Mutations in a nanobody directed at a Rhodothermus cytochrome c domain

The binder covered a surface made of an acidic patch, a short exposed strand with its flanking loops, and a neighbouring stretch of loop and helix. The target was a cytochrome c domain-containing protein from Rhodothermus, and the binder was a 125-residue nanobody. All structures and binding effects described here were computed, and none was measured.

Target sequence: MLLLSLTLAACGGGSSSSTPQPSGSAAQTESGTAAQDPEALAAEIGPVKQVSLGEQIDAALAQQGEQLFNTYCTACHRLDERFIGPALRDVTKRRGPVYIMNVMLNPNGMIQRHPVMKQLVQEYGTMMTDMALSEEQARAILEYLRQVAENQ

Starting nanobody: DVQLVESGGGSVQAGGSLRLSCAASGKTSSIRTMGWFRQAPGKEREGVAAGYTKAGSTYYADSVKGRFTVSLDNAENTVYLQMNSLKPEDTALYYCAAYVSGYYPRIRPKDYDYWGQGTQVTVSS

Computed backbone of the complex, before any changes:
């Protein structure tokens, strides 16, 4: 009766109270072009500013990412179908690497400030919670997601 | 509607360094990736390095990783290729290229919409 606290992967935790409209009166950051590009805006919001990618999938890193995906992500996500959140097999075809990293590492900032993430929260009616992933863990999950997008 | 002009090529001894520049003009706000390619005589054109122009994400071919660095100056719409520890096998015609779609810098020639004229790099032993 005492092991229920083991899984910290929470899904659908927050209510989306009246989120400010995306009316674009930026807080006077001089990065106006950043607000138009989804990757540049993600870099302004979250801790990851860039991702260095290799020509081929790093299979060892992707294997680590699979284990982490199964631990942290499958509470809300499936690869091939909508569950609580969107299907993730093709996410790297729809979203850039900085966006994906910062959704995992700063979901609250992305929900509040990124138009793509705000639209997803409205569409799915659920917020993604902060799972306290390290940057290394998020990078491994990204490599796994890159790998599954390339598998047939 | 996008023009790319390379510069900085030349001749250098093995172990030396060169810095290539590629200035973009025209409808440059549409560019998402700028990359470098090379073609040696008798060989196919191969990708070298690329950078995402709206953020700092990069991509390198394994053969140049650790020796070459791609960087971007968005204010000048210019991409650079810093080439260190040059080897005779780096001798090639180097091309700048750009494309306007996607969020992942890639080095496949078929993804690129615009191409420069090329600048020659010669590394002598």
């Amino acid at each position: 009766m005492l092991l229920l606290s083991l899984t910290l992967a929470a899904c659908g935790g927050g209510s989306s109270s009246s989120t400010p409209q995306p009316s674009g009166s930026a807080a006077q950051t001089e990065s106006g072009t950043a607000a138009q590009d989804p990757e540049a805006l993600a870099a302004e919001i979250g801790p990851v500013k860039q991702v260095s990618l290799g020509e081929q999938i790093d299979a060892a890193l992707a294997q680590q990412g699979e284990q982490l995906f199964n631990t942290y992500c499958t509470a809300c996500h499936r690869l091939d179908e909508r569950f609580i959140g969107p299907a993730l097999r093709d996410v790297t075809k729809r979203r850039g690497p900085v966006y994906i990293m910062n959704v995992m590492l700063n979901p609250n900032g992305m929900i509040q400030r990124h138009p793509v993430m705000k639209q997803l929260v409205q569409e799915y009616g659920t917020m993604m919670t902060d799972m306290a992933l390290s940057e290394e863990q998020a990078r491994a999950i990204l490599e796994y997601l890159r790998q599954v997008a390339e598998n047939q | 509607d996008v023009q790319l002009v390379e510069s900085g090529g030349g001749s250098v001894q093995a172990g030396g360094s060169l810095r290539l520049s590629c200035a973009a003009s025209g409808k440059t706000s549409s560019i998402r990736t700028m990359g470098w390619f090379r073609q040696a005589p008798g060989k196919e054109r191969e990708g070298v390095a690329a950078g995402y122009t709206k953020a700092g994400s990069t991509y390198y071919a394994d053969s140049v990783k650790g020796r070459f660095t791609v960087s971007l100056d968005n204010a000048e719409n210019t991409v650079y290729l810093q080439m260190n520890s040059l080897k005779p096998e780096d001798t090639a015609l180097y091309y700048c290229a750009a494309y306007v779609s996607g969020y992942y810098p890639r080095i496949r020639p078929k993804d690129y919409d615009y191409w420069g004229q090329g600048t020659q790099v010669t590394v002598s032993s």

Residues were numbered sequentially along each chain, without an antibody numbering scheme. At the start, the binder's CDR2 loop reached target D37 and E39 and paired backbone to backbone with the strand at V51 and L53, while CDR3 lay against the target's T92 to P97 region. Each variant was a single mutation of the current lead, initially the starting nanobody, and was compared with that lead.

The first variant carried V100G in CDR3, where the valine had no steady contact with the target. By the model, it was more likely to bind, and it became the current lead. The glycine made no steady contact either, so any benefit was presumably indirect, perhaps through the shape of the loop.

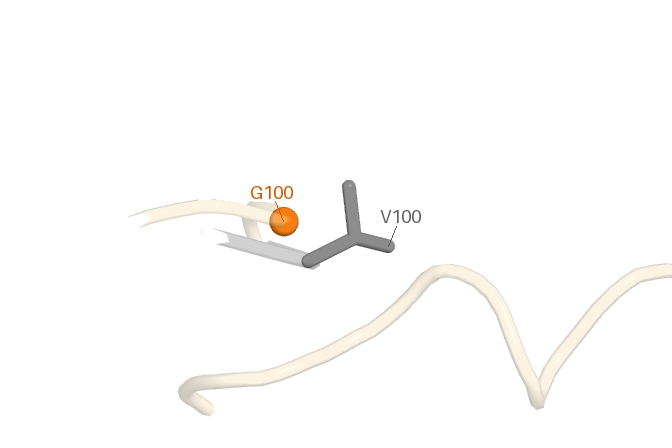
V100G, with no target residue near enough to draw; close-ups show the old side chain in gray, the new one in orange and target residues in blue. Only one of the repeated predictions is pictured each time, with dashes for its possible hydrogen bonds; the text follows the consensus of the predictions, so the two can differ.

Y103G removed a CDR3 ring that rested against target P38, E39, R95 and G96. The model judged this variant far less likely to bind, and the lead was kept. No reliable binding pose emerged, suggesting that the ring, which bridged separate stretches of the target, helped anchor the complex.

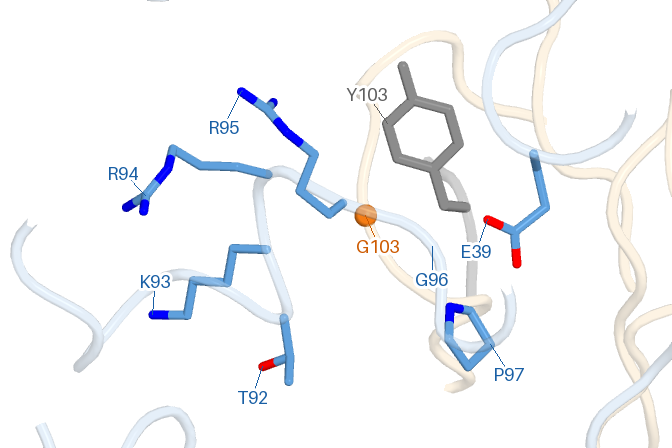
Y103G with target E39 and T92 to P97.

In CDR2, Y59L replaced a tyrosine that lay along target L53, G54 and E55 and formed hydrogen bonds to R146 and the E55 backbone. Predicted binding became far more likely, and the mutation was carried forward. Leucine covered the same stretch without those bonds, while binder S57 gained contact with target V51, and binder P105 with L53. A smaller nonpolar side chain may have let the binder settle more closely.

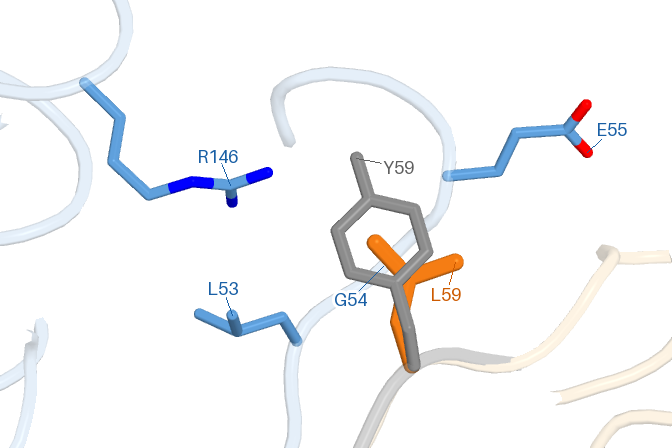
Y59L with target L53, G54, E55 and R146.

G56Q added a side chain to a CDR2 glycine that only grazed target K49 and Q50. The variant was less likely to bind, by the model, and was dropped. Glutamine met Q50 and formed a backbone hydrogen bond with V51, and binder Y60 paired with the target backbone, but binder S57 lost its hold on V51. That rearrangement may have cost more than it returned.

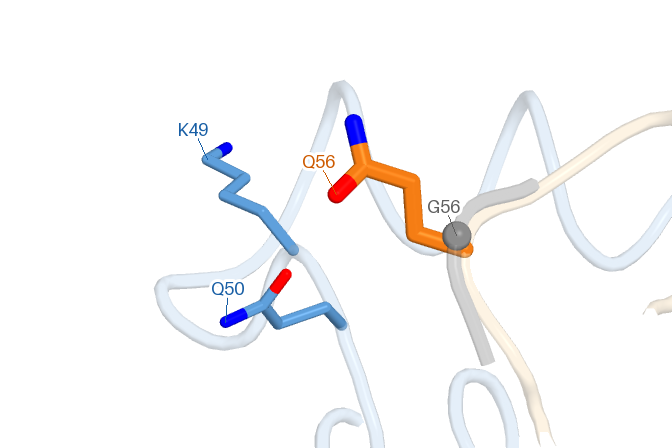
G56Q with target K49 and Q50.

Y104F removed the hydroxyl from a CDR3 tyrosine that touched target L53, T92, R95, G96 and P97 and hydrogen-bonded to the R95 backbone. The modelled likelihood of binding rose, making this the current lead. Phenylalanine lost the bond but kept the other contacts and also reached target I100, L142 and R146, consistent with a largely hydrophobic pocket that preferred a plain ring. Binder Y60 gained backbone bonds to L53 and E55, and binder D62 no longer sat near the like-charged target E55.

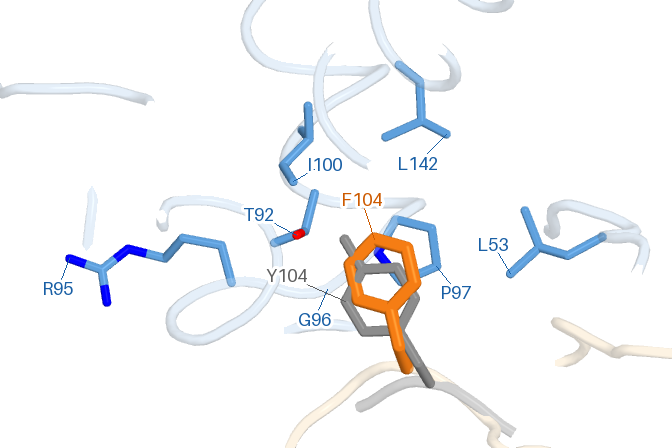
Y104F with target L53, T92, R95, G96, P97, I100 and L142.

Y103A shortened the tyrosine that now spanned target P38, E39, R94, R95 and G96. The model rated it less likely to bind, so tyrosine stayed. Alanine merely brushed the surface, and binder L59 and P105 lost contact with target G54 and L53, respectively. Like glycine, it was probably too small to replace the ring.

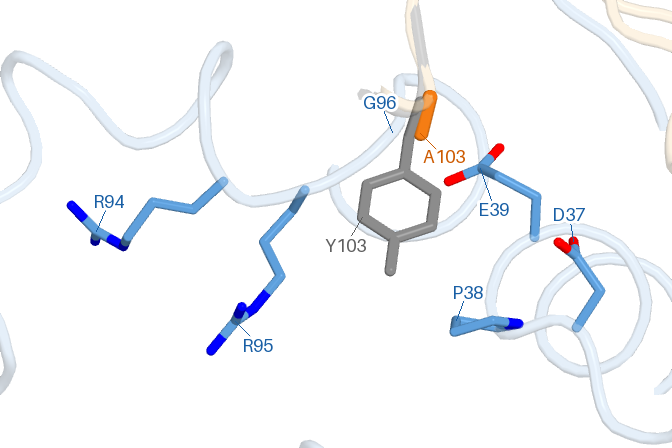
Y103A with target D37, P38, E39, R94, R95 and G96.

P105Y exchanged a CDR3 proline that touched target L53. This variant was predicted to be far less likely to bind and was discarded. The tyrosine made extensive contacts, including target T92, G96, P97 and R146, and binder R106 formed salt bridges to E55 and E150. However, binder F104 lost L53 and T92, and Y103 lost P38. The new ring apparently competed for the pocket that F104 had filled.

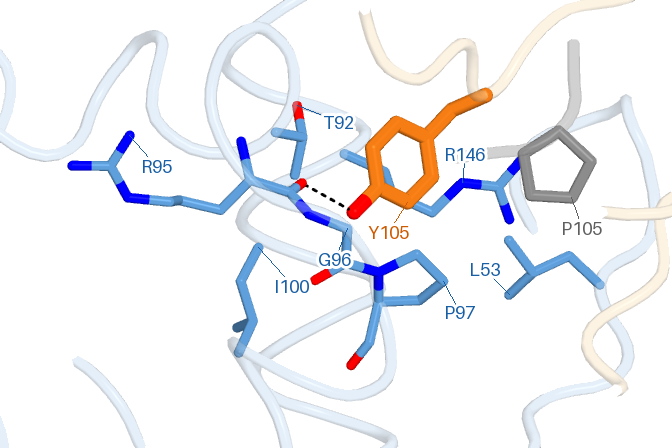
P105Y, with the old binder overlaid on the new pose, beside target L53, T92, R95, G96, P97, I100 and R146.

A55P altered a CDR2 alanine that lay against target E39. By the model, binding became much less likely, and the lead was unchanged. Proline added target A43 and V98, but binder K54 lost D37 and F104 lost L142. Its rigid backbone may have distorted the CDR2 turn.

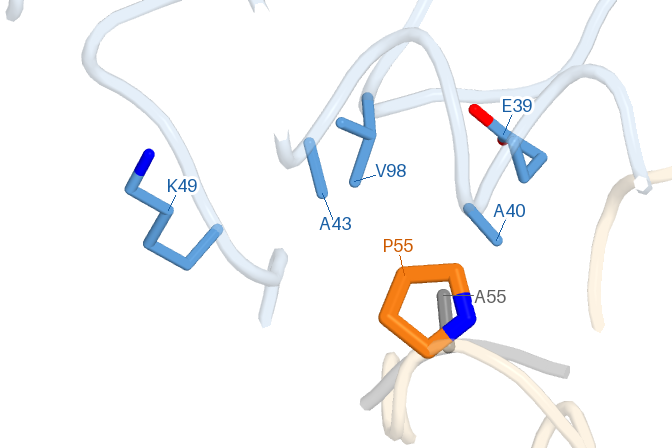
A55P with target E39, A40, A43, K49 and V98.

T58W enlarged a CDR2 residue whose backbone hydrogen-bonded to target V51 and L53. The variant was far less likely to bind in the model and was set aside. The backbone bonds survived, but tryptophan added no contact, binder S57 lost its packing against V51, and binder D62 again approached target E55. Bulk may have disturbed the strand pairing, although these small shifts did not fully explain so large a loss.

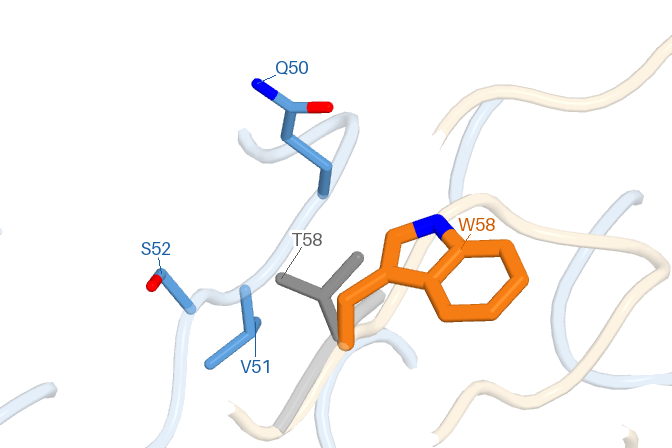
T58W with target Q50, V51 and S52.

S57V replaced a CDR2 serine that touched target V51 and hydrogen-bonded to its backbone. The model found this variant more likely to bind, and it took over as the current lead. Valine contacted target P97 instead, and binder G56 formed a backbone bond with V51. The added nonpolar contact and strand pairing plausibly outweighed the loss of F104's contact with target R95 and P105's with L53.

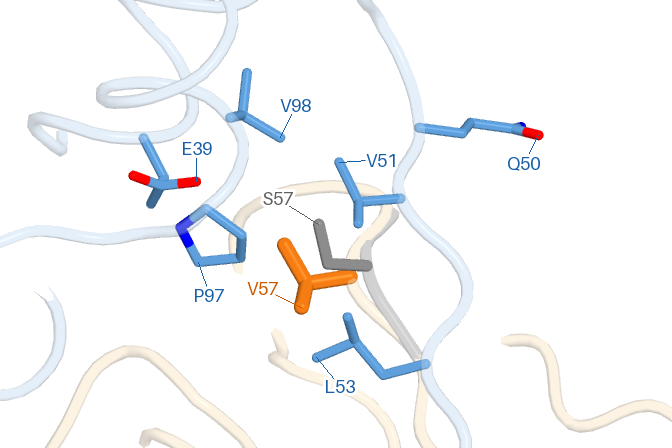
S57V with target E39, Q50, V51, L53, P97 and V98.

I107L changed a CDR3 isoleucine that leaned on target E55. The predicted likelihood of binding was essentially unchanged, and isoleucine was retained. Leucine made the same contact, so the branching of the side chain seemed unimportant.

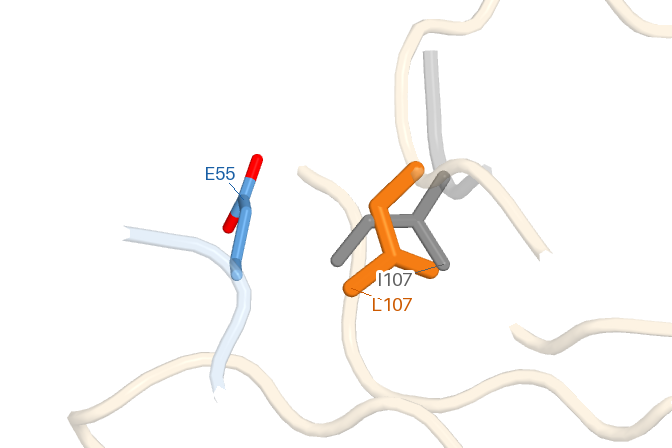
I107L with target E55.

G56K placed a lysine at the glycine whose backbone now bonded to target V51. This variant was about as likely to bind as the lead, by the model, and was not adopted. Lysine kept the bond and touched Q50. Glutamine had made the same contacts in an earlier lead, so reaching Q50 appeared to offer no advantage in either setting.

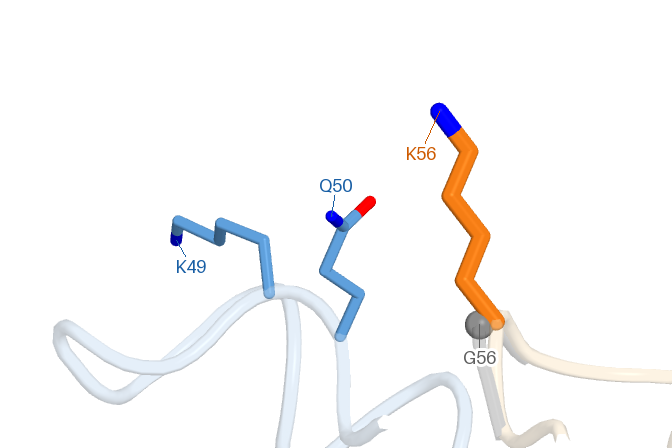
G56K with target K49 and Q50.

Y52F removed the hydroxyl from a CDR2 tyrosine that touched target D37 and E39 and hydrogen-bonded to D37. The model saw no appreciable change in the likelihood of binding, and the lead stood. Phenylalanine kept only E39, binder Y103 traded target P38 and E39 for K93, and binder L59 lost G54. The bond to D37 therefore seemed dispensable.

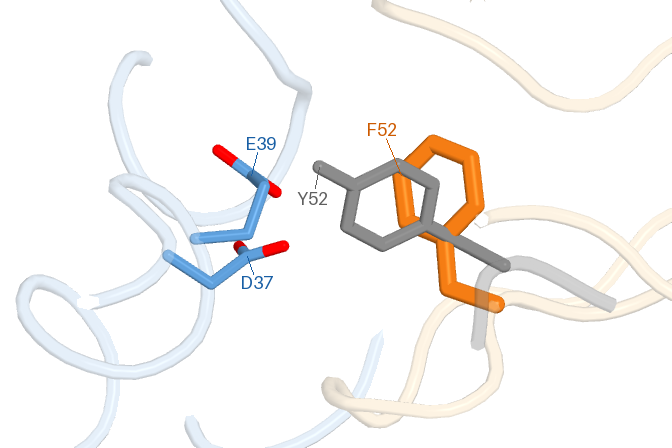
Y52F with target D37 and E39.

L59Y restored the original tyrosine in place of the leucine lying along target L53, G54 and E55. Binding was less likely, by the model, and leucine remained. Tyrosine kept those contacts and regained its bond to the E55 backbone, which again suggested that side-chain fit mattered more here than hydrogen bonding.

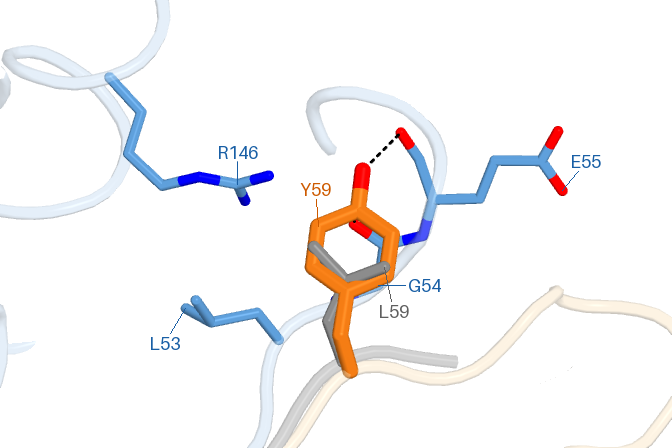
L59Y with target L53, G54, E55 and R146.

Y52W put a larger ring in place of the tyrosine that bonded to target D37 and touched E39. The modelled likelihood of binding fell sharply, and the mutation was rejected. Tryptophan kept only E39, binder Y103 shifted as it had with Y52F, and binder D62 lost target Q56. Because phenylalanine had given up D37 without penalty, excess bulk was the more likely cause.

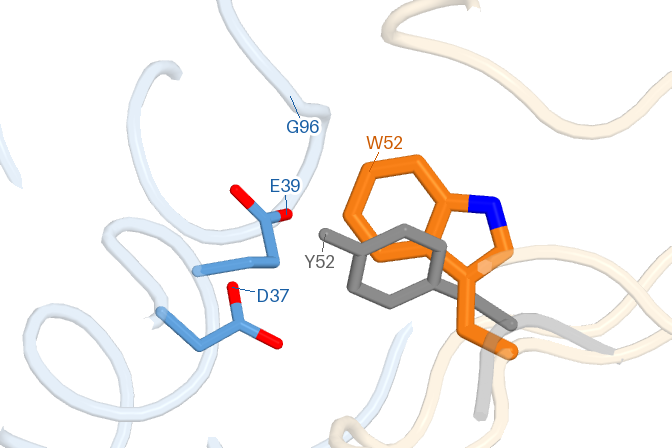
Y52W with target D37, E39 and G96.

F104K introduced a charge where the ring contacted target L53, T92, G96, P97, I100, L142 and R146. The variant was predicted to be less likely to bind, and phenylalanine was kept. Lysine made only a hydrogen bond to the T92 backbone, and binder L59 lost target E55, although binder K65 gained G54. A flexible cation probably suited a nonpolar pocket bordered by arginines poorly.

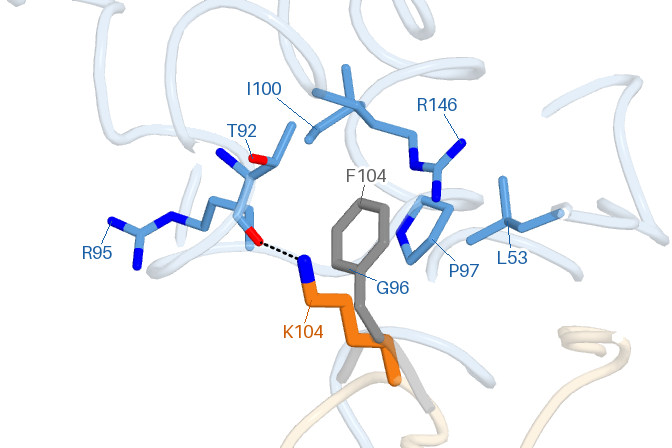
F104K with target L53, T92, R95, G96, P97, I100 and R146.

The best design overall combined S57V, Y59L, V100G and Y104F. By the model, it was far more likely to bind than the starting nanobody, and its interface was predicted with confidence.

Final nanobody: DVQLVESGGGSVQAGGSLRLSCAASGKTSSIRTMGWFRQAPGKEREGVAAGYTKAGVTLYADSVKGRFTVSLDNAENTVYLQMNSLKPEDTALYYCAAYGSGYFPRIRPKDYDYWGQGTQVTVSS

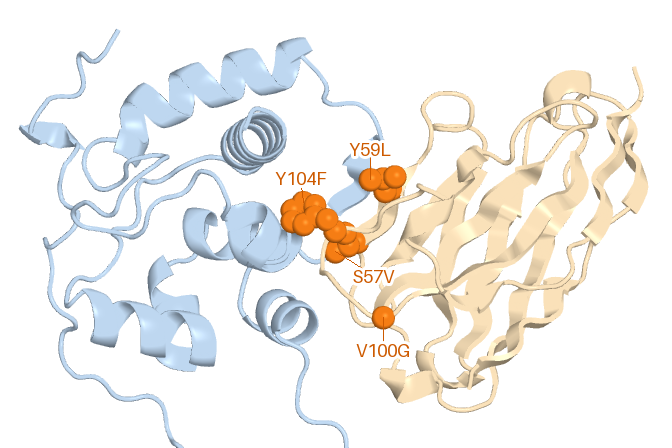
The final complex, with the target in pale blue, the binder in pale orange and the side chains that differ from the start as orange spheres.

Taken together, the predictions favored backbone pairing of binder G56, T58 and Y60 with the target's V51 to E55 stretch, supported by compact nonpolar side chains: valine at binder position 57 against target P97, and leucine at 59 along target L53 to E55. In CDR3, they favored tyrosine at 103, bridging the target's P38 and R95 regions, and phenylalanine at 104, in the pocket lined by target L53, P97, I100 and L142. Glycine was preferred to valine at binder position 100, away from the interface. Position 52 accepted tyrosine or phenylalanine, and 107 isoleucine or leucine. The predictions disfavored shrinking 103, a charge at 104, proline at 55, glutamine at 56, and bulky replacements at 52, 58 or 105, and they did not reward new contacts that displaced existing ones in the pocket.